How does an antibody grip a site where opposite charges sit close together, a loop offers mostly backbone and polar side chains, and greasy patches lie to either side? That is the problem posed by the SpoVG protein of Brucesealvirus. Every structure and binding effect described here is computed, not measured.

Target: MNITSVRVGIIPNPKNSIVGMATIEIDKCLVLSSMKIVEGKNGLFVSMPSMKGKDKEGKDGYRDVFYFMDKSKIDKLNEVIIAEYIKKSGESMEPVSDGDIPF

Starting antibody Fv: VH: QVQLVQSGAEVKKPGSSVKVSCKASGYSFSMSQIHWVRQAPGQGLEWMGIISVRLKRIYYNQRFKGRVTITADESTSTAYMELSSLRSEDTAVYYCARTDLYDGAAAYWGQGTLVTVSS VL: DIVMTQTPLSLSVTPGQPASISCRSSQSLLDSLGITYLHWYLQKPGQSPQLLIYKVSNRYSGVPDRFSGSGSGTDFTLKISRVEAEDVGVYYCMQGTHIPDTFGQGTKLEIK

Predicted starting complex, target first:
Amino acid sequence: MNITSVRVGIIPNPKNSIVGMATIEIDKCLVLSSMKIVEGKNGLFVSMPSMKGKDKEGKDGYRDVFYFMDKSKIDKLNEVIIAEYIKKSGESMEPVSDGDIPF
Amino acid sequence: QVQLVQSGAEVKKPGSSVKVSCKASGYSFSMSQIHWVRQAPGQGLEWMGIISVRLKRIYYNQRFKGRVTITADESTSTAYMELSSLRSEDTAVYYCARTDLYDGAAAYWGQGTLVTVSS
Amino acid sequence: DIVMTQTPLSLSVTPGQPASISCRSSQSLLDSLGITYLHWYLQKPGQSPQLLIYKVSNRYSGVPDRFSGSGSGTDFTLKISRVEAEDVGVYYCMQGTHIPDTFGQGTKLEIK
Repeated sequence: MNITSVRVGIIPNPKNSIVGMATIEIDKCLVLSSMKIVEGKNGLFVSMPSMKGKDKEGKDGYRDVFYFMDKSKIDKLNEVIIAEYIKKSGESMEPVSDGDIPF
Repeated sequence: QVQLVQSGAEVKKPGSSVKVSCKASGYSFSMSQIHWVRQAPGQGLEWMGIISVRLKRIYYNQRFKGRVTITADESTSTAYMELSSLRSEDTAVYYCARTDLYDGAAAYWGQGTLVTVSS
Repeated sequence: DIVMTQTPLSLSVTPGQPASISCRSSQSLLDSLGITYLHWYLQKPGQSPQLLIYKVSNRYSGVPDRFSGSGSGTDFTLKISRVEAEDVGVYYCMQGTHIPDTFGQGTKLEIK
């Protein structure tokens, strides 16, 4: 599987810990959208989109709309999205290349 | 290169306040988090708090119960830590340390500021 | 507050020999996203702390490969495969998973 596009939207004056939004394209055929870029105490991380619903115990809660079962895929996804966020925020860092990103 | 330069050593009386500055040189100040850590003479490291510069969000060690105020000025790339109601046990070297948002690593430390509280 | 317990507190090592420092936390340092914010710092005599290892096992840029970190949950280890004279100082583990961040007591490494 390859990440074939990454797009990041920056929230210019965030009122909470959500500082951006992300969309990725996988294998030029699947678009995953509505991921949130969050600044926590330990830096940036990516939050998956979630919906209100009931958990396994029947209590009100939130469930991810989609998720990756492999932690290495989650880690690589976060790395790619965060790099693009920092690049777009006006940093002079050189991000990942233009080509497809295997993950 | 990222460097953190702190204000000079201070001698204070009990009950007074001290404000230590931490000037970052280089770019990316807004894309960083600044820790404050102190070290009493001959002792270990003690975490005081952290500021997320862009969000102006501060997480404090509640041990200091509102005696610590952490701020940042993006226009001067300077972080500040103010400790009030000083006691003799507040005698320590005070460090600032920068964590960038990319990998969360606190790799850049200031030179330290000795604050001596003497009666 | 999370208590970080280092053992040993003092270590005297012949140059070229290995050293190992243990760090144990009073609670798991694994967060809800599967990330463990456990870091290792070295404070050389008269200097500010410097980062060695972040998030358990990641060597910071410029840190020699003789330094390695491992562990999970509550038990963590810093290893130095061959101690050199420049490795003298106090080693601290630190956790950032739980507020407030807390340090271990430090382990003083000396050359025998």

Numbering is sequential along each chain. Antibody residues are marked VH or VL, and unmarked residues belong to the target. Each mutant is made from, and compared with, the best design so far, called the parent.

What does VL Leu33 to Arg do in CDR-L1?

Result: Predicted affinity increases, and this mutant becomes the parent. Arginine rests against Phe45 as leucine did, while the pose shifts and several VH contacts rearrange. A positive side chain can pair well with an aromatic ring, which may contribute.

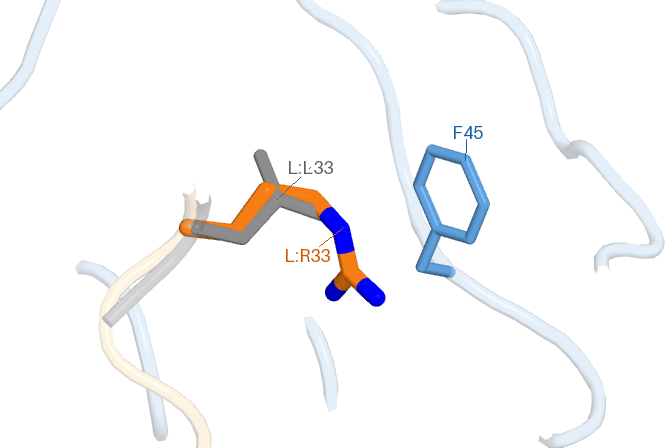
VL Leu33 to Arg beside Phe45, with the old side chain gray, the new one orange and target residues blue. Only one of the repeated predictions is pictured each time, with dashes for its possible hydrogen bonds; a bond that most other predictions lack is treated as absent in the text.

How does VH Ser52 to Asp fare in CDR-H2?

Result: It is predicted to impair binding severely. Serine hydrogen-bonds to Glu39, whereas aspartate brings a negative charge up to that carboxylate, probably repelling it. VH Gln33 also loses its hydrogen bond to Glu39.

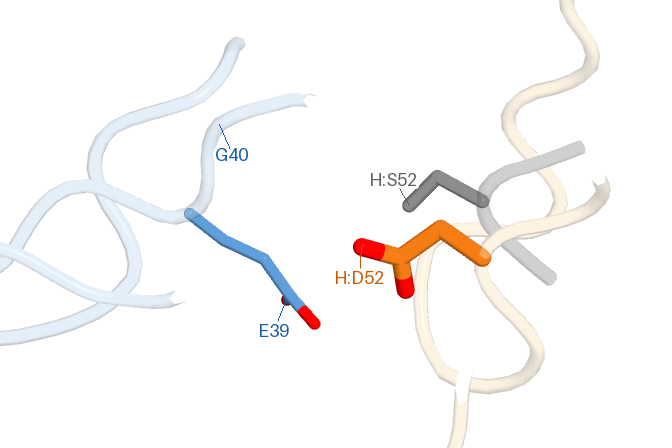
VH Ser52 to Asp, with Glu39 and Gly40.

What about VH Ser52 to Trp, VH Leu101 to Ile and VH Gly104 to Ala together?

Result: The mutant falls far behind in the prediction. In the parent, these positions meet Glu39, Leu44 and, faintly, Asn42. The mutant has no reliable pose, so crowding by tryptophan is only a guess.

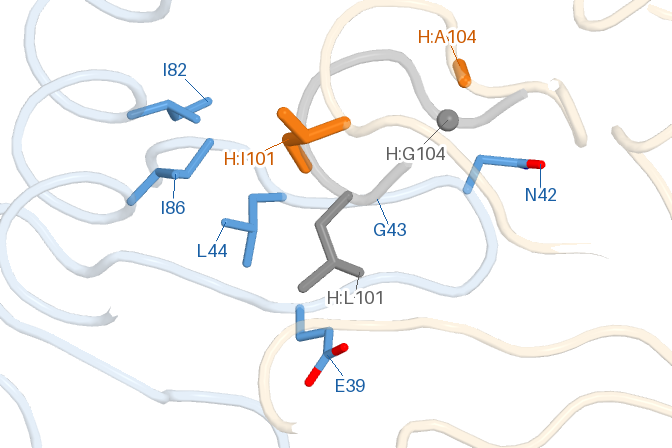
VH Leu101 to Ile and VH Gly104 to Ala, with Glu39, Asn42, Leu44 and neighbors.

What happens with VH Leu101 to Asp in CDR-H3?

Result: Predicted affinity decreases. Leucine lies against Glu39 and Leu44 and shares a backbone hydrogen bond with Leu44. Aspartate loses these contacts and only grazes Ile86 in a shifted pose, suggesting that this spot suits a nonpolar side chain.

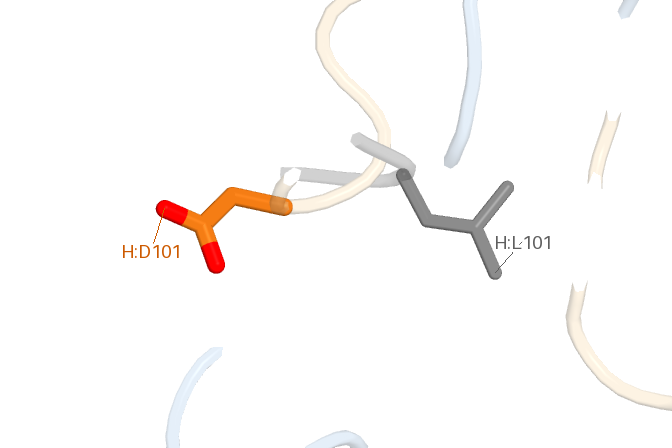
VH Leu101 to Asp, with the parent laid onto the new pose.

Does VL Arg33 to Asp change anything?

Result: It is expected to hurt greatly. Both residues contact Phe45, although VH Leu101 now slips off Glu39. A carboxylate is plausibly a poorer partner for the electron-rich ring than a long, positive side chain.

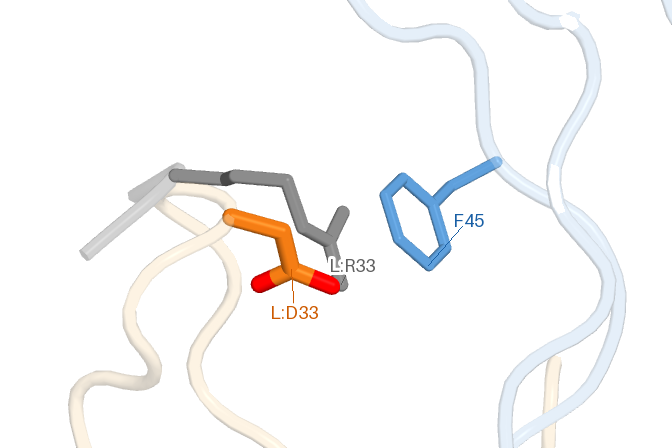
VL Arg33 to Asp beside Phe45.

What comes of VH Ser28 to Val in CDR-H1?

Result: Predicted affinity is about the same, so the parent stays. Serine has no lasting target contact, and valine merely brushes Gly90.

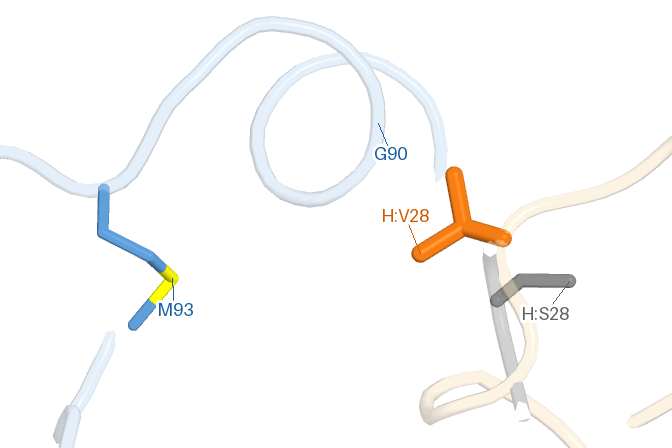
VH Ser28 to Val, with Gly90 and Met93.

How does VL Asp101 to Tyr fare in CDR-L3?

Result: It underperforms badly in silico. Aspartate forms a salt bridge with Lys41, while the tyrosine mutant yields no dependable pose. The large ring may not fit there, so the lost charge need not be the cause.

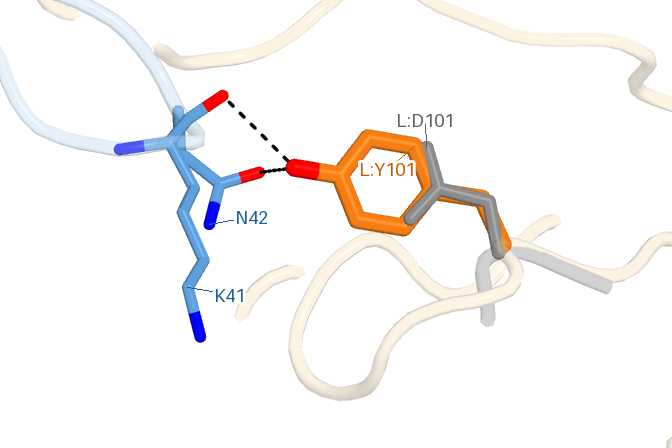
VL Asp101 to Tyr, with Lys41 and Asn42.

What about combining VH Ser30 to Arg, VH Tyr102 to Leu and VL Tyr37 to Phe?

Result: The combination is predicted to improve binding, and all three mutations carry forward. Where serine had no steady partner, VH Arg30 hydrogen-bonds to Asn13 and the Pro12 backbone. VH Leu102 keeps Ile82 from tyrosine's wider footprint on Glu79, Ile82 and Ile86, and VL Phe37 stays against Asn42. The pose also shifts, and no single mutation can claim the gain.

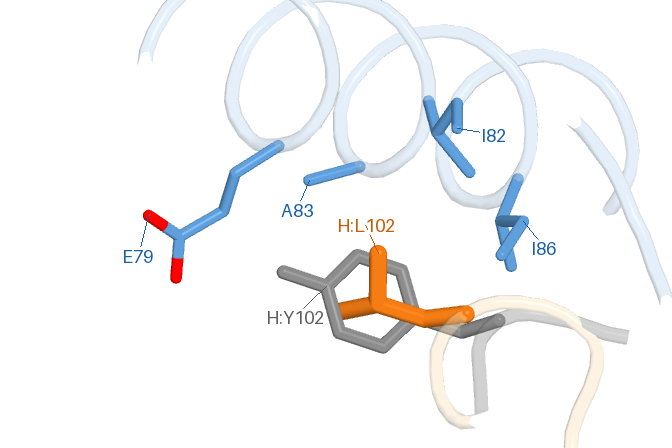
VH Tyr102 to Leu, with Glu79, Ile82, Ala83 and Ile86.

What follows from VH Met31 to Ile, VH Gln33 to Tyr and VL Phe37 to Tyr?

Result: Predicted affinity decreases sharply. Isoleucine trades methionine's contacts with Tyr85 and Ser89 for Glu91. VH Tyr33 keeps glutamine's hydrogen bonds to Glu39 and the Gly40 backbone but loses that to Gly43, while VL Tyr37 still meets Asn42. The pose shifts, perhaps to accommodate a ring against the target loop.

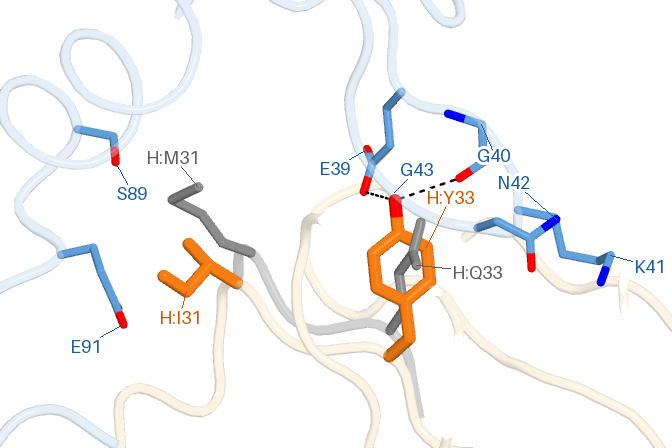
VH Gln33 to Tyr and VH Met31 to Ile, with Glu39 through Gly43, Ser89 and Glu91.

And VH Gln33 to Leu, VH Arg54 to Ala and VL Gly96 to Glu?

Result: This set comes out far behind in the prediction. Leucine cannot make glutamine's side-chain hydrogen bonds, and alanine gives up arginine's salt bridge to Glu39 and hydrogen bond to Tyr85. VL Glu96 retains its backbone bonds to Lys41 and Asn42. The losses around Glu39 are a likely cause, though none is isolated.

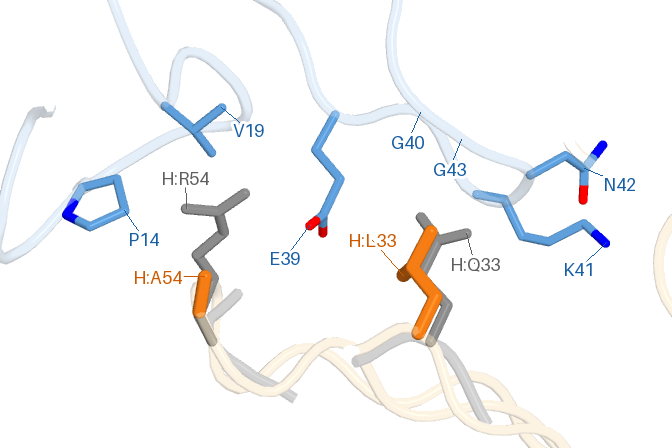
VH Gln33 to Leu and VH Arg54 to Ala, with Pro14, Val19 and Glu39 through Gly43.

What does VL Gly96 to Gln do?

Result: The prediction is essentially unchanged, and glycine stays. Glutamine adds a side-chain hydrogen bond to Asn42 but drops the backbone bond to Lys41, possibly an even trade.

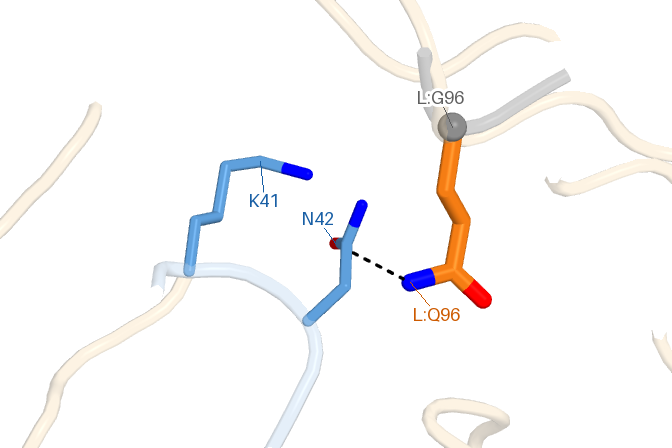
VL Gly96 to Gln, with Lys41 and Asn42.

How about VL Arg33 to Lys?

Result: The two are about level in silico, and arginine is retained. Lysine also lies against Phe45, consistent with either long, positive side chain serving here.

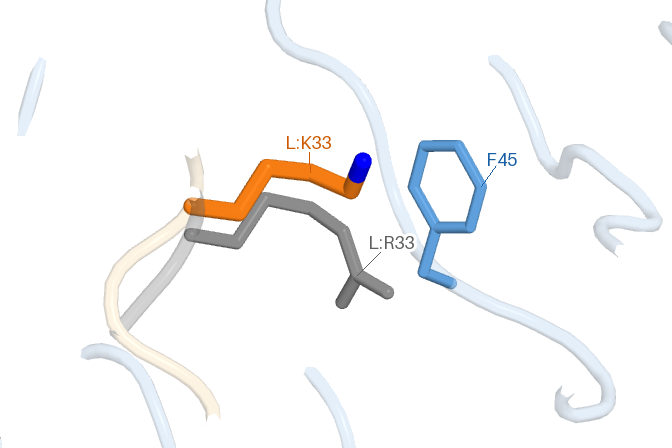
VL Arg33 to Lys beside Phe45.

Does VH Ser28 to Lys change anything?

Result: It outperforms the parent in silico and replaces it. Lysine only skims Ser89, where serine had no steady contact, so the contacts do not explain the gain. Longer-range attraction to the target's acidic tail is one possibility.

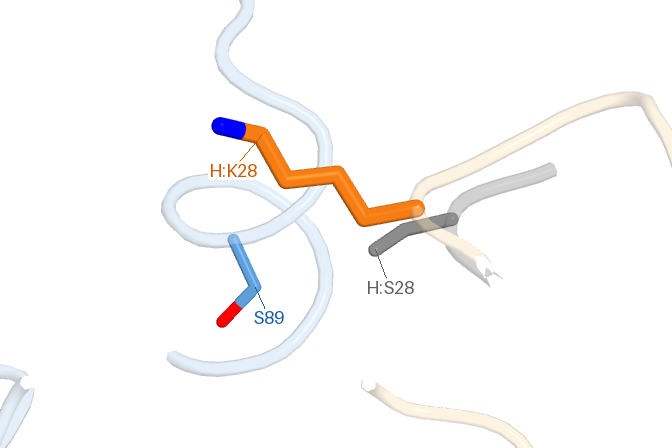
VH Ser28 to Lys beside Ser89.

What happens with VH Arg30 to Glu, VH Arg57 to Asn and VL Arg33 to Phe?

Result: Together they are expected to hurt. Hydrogen bonds from VH Arg30 to the Pro12 backbone and from VH Arg57 to Ser17 disappear, while phenylalanine maintains contact with Phe45. Lost bonds or lost positive charge could be responsible.

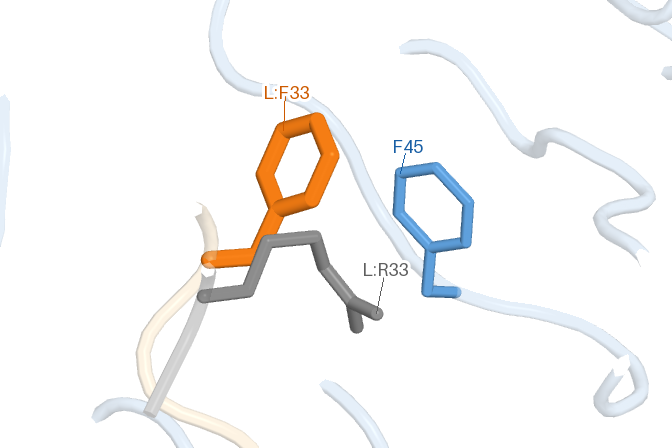
VL Arg33 to Phe beside Phe45.

What about VH Lys28 to Arg, VH Arg57 to Lys and VL Phe37 to Tyr?

Result: Predicted affinity decreases. VH Arg28 lightly brushes Gly90 through Ser92, VH Lys57 loses arginine's bond to Ser17, and VL Tyr37 remains on Asn42. Charge is conserved, so side-chain shape and hydrogen bonding probably matter, though the mutations cannot be separated.

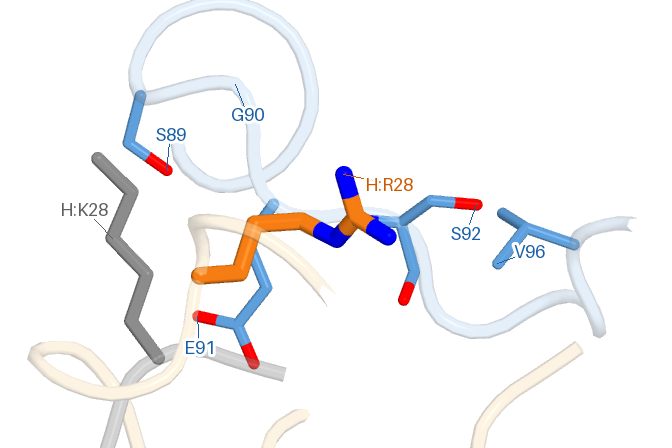
VH Lys28 to Arg, with Ser89 through Ser92 and Val96.

How does VL Asp101 to Asn fare?

Result: Predicted binding holds about steady, and the parent stays. Lys41 loses the salt bridge and its packing with VH Ile50 and VH Tyr59, but gains a hydrogen bond to the VL Thr97 backbone. The charge thus seems dispensable, pointing to bulk as tyrosine's problem here.

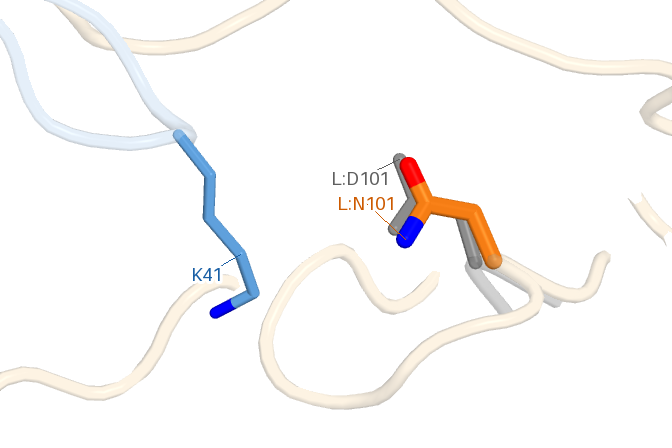
VL Asp101 to Asn beside Lys41.

What comes of VL Tyr60 to Phe, VL Gly96 to Ser and VL Ile99 to Val?

Result: The mutant roughly ties in the prediction and is not kept. Neither ring at VL position 60 engages the target. Serine preserves glycine's backbone bonds and adds a hydrogen bond to Asn42, while valine touches Lys41 as isoleucine did.

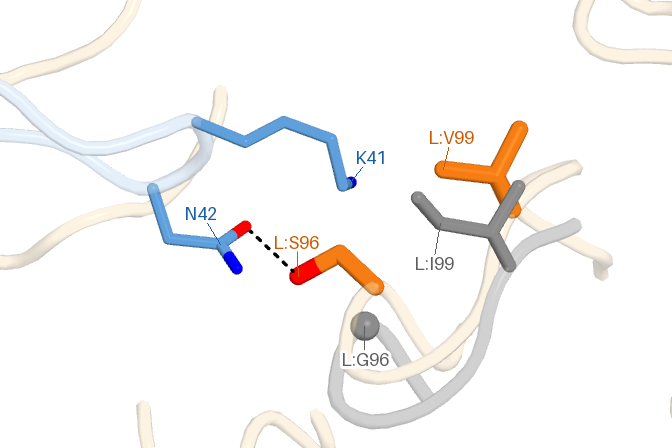
VL Gly96 to Ser and VL Ile99 to Val, with Lys41 and Asn42.

The best design overall carries VH Ser28 to Lys, VH Ser30 to Arg, VH Tyr102 to Leu, VL Leu33 to Arg and VL Tyr37 to Phe. It comes out far ahead of the start in the prediction, with moderate confidence in its modelled interface.

Final design: VH: QVQLVQSGAEVKKPGSSVKVSCKASGYKFRMSQIHWVRQAPGQGLEWMGIISVRLKRIYYNQRFKGRVTITADESTSTAYMELSSLRSEDTAVYYCARTDLLDGAAAYWGQGTLVTVSS VL: DIVMTQTPLSLSVTPGQPASISCRSSQSLLDSRGITFLHWYLQKPGQSPQLLIYKVSNRYSGVPDRFSGSGSGTDFTLKISRVEAEDVGVYYCMQGTHIPDTFGQGTKLEIK

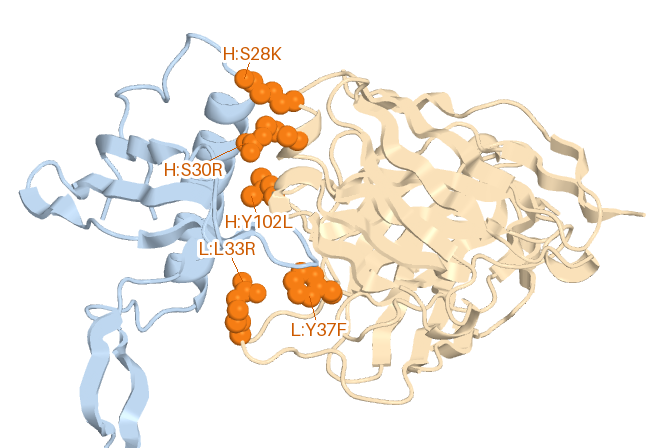
The final complex, with the target pale blue, the antibody pale orange and side chains that differ from the start as orange spheres.

For this target, the predictions favor hydrogen-bond donors and positive charge around Glu39: VH Ser52, VH Arg54 and VH Gln33, which also holds the adjoining loop's backbone. They favor nonpolar VH Leu101 against Leu44, arginine or lysine at VL position 33 against Phe45, and lysine at the peripheral VH position 28. VH Arg30 and VH Arg57 reach Pro12 and Ser17, VH Leu102 covers Ile82, and VL Phe37 meets Asn42. These four, like VH Gln33 and VH Arg54, are tested only in combinations.

Around Lys41 and Asn42, the predictions tolerate modest polar substitutions at VL positions 96 and 101. They disfavor aspartate at VH positions 52 and 101 or VL position 33, a bulky ring at VL position 101, and combinations that strip Glu39 of its polar partners.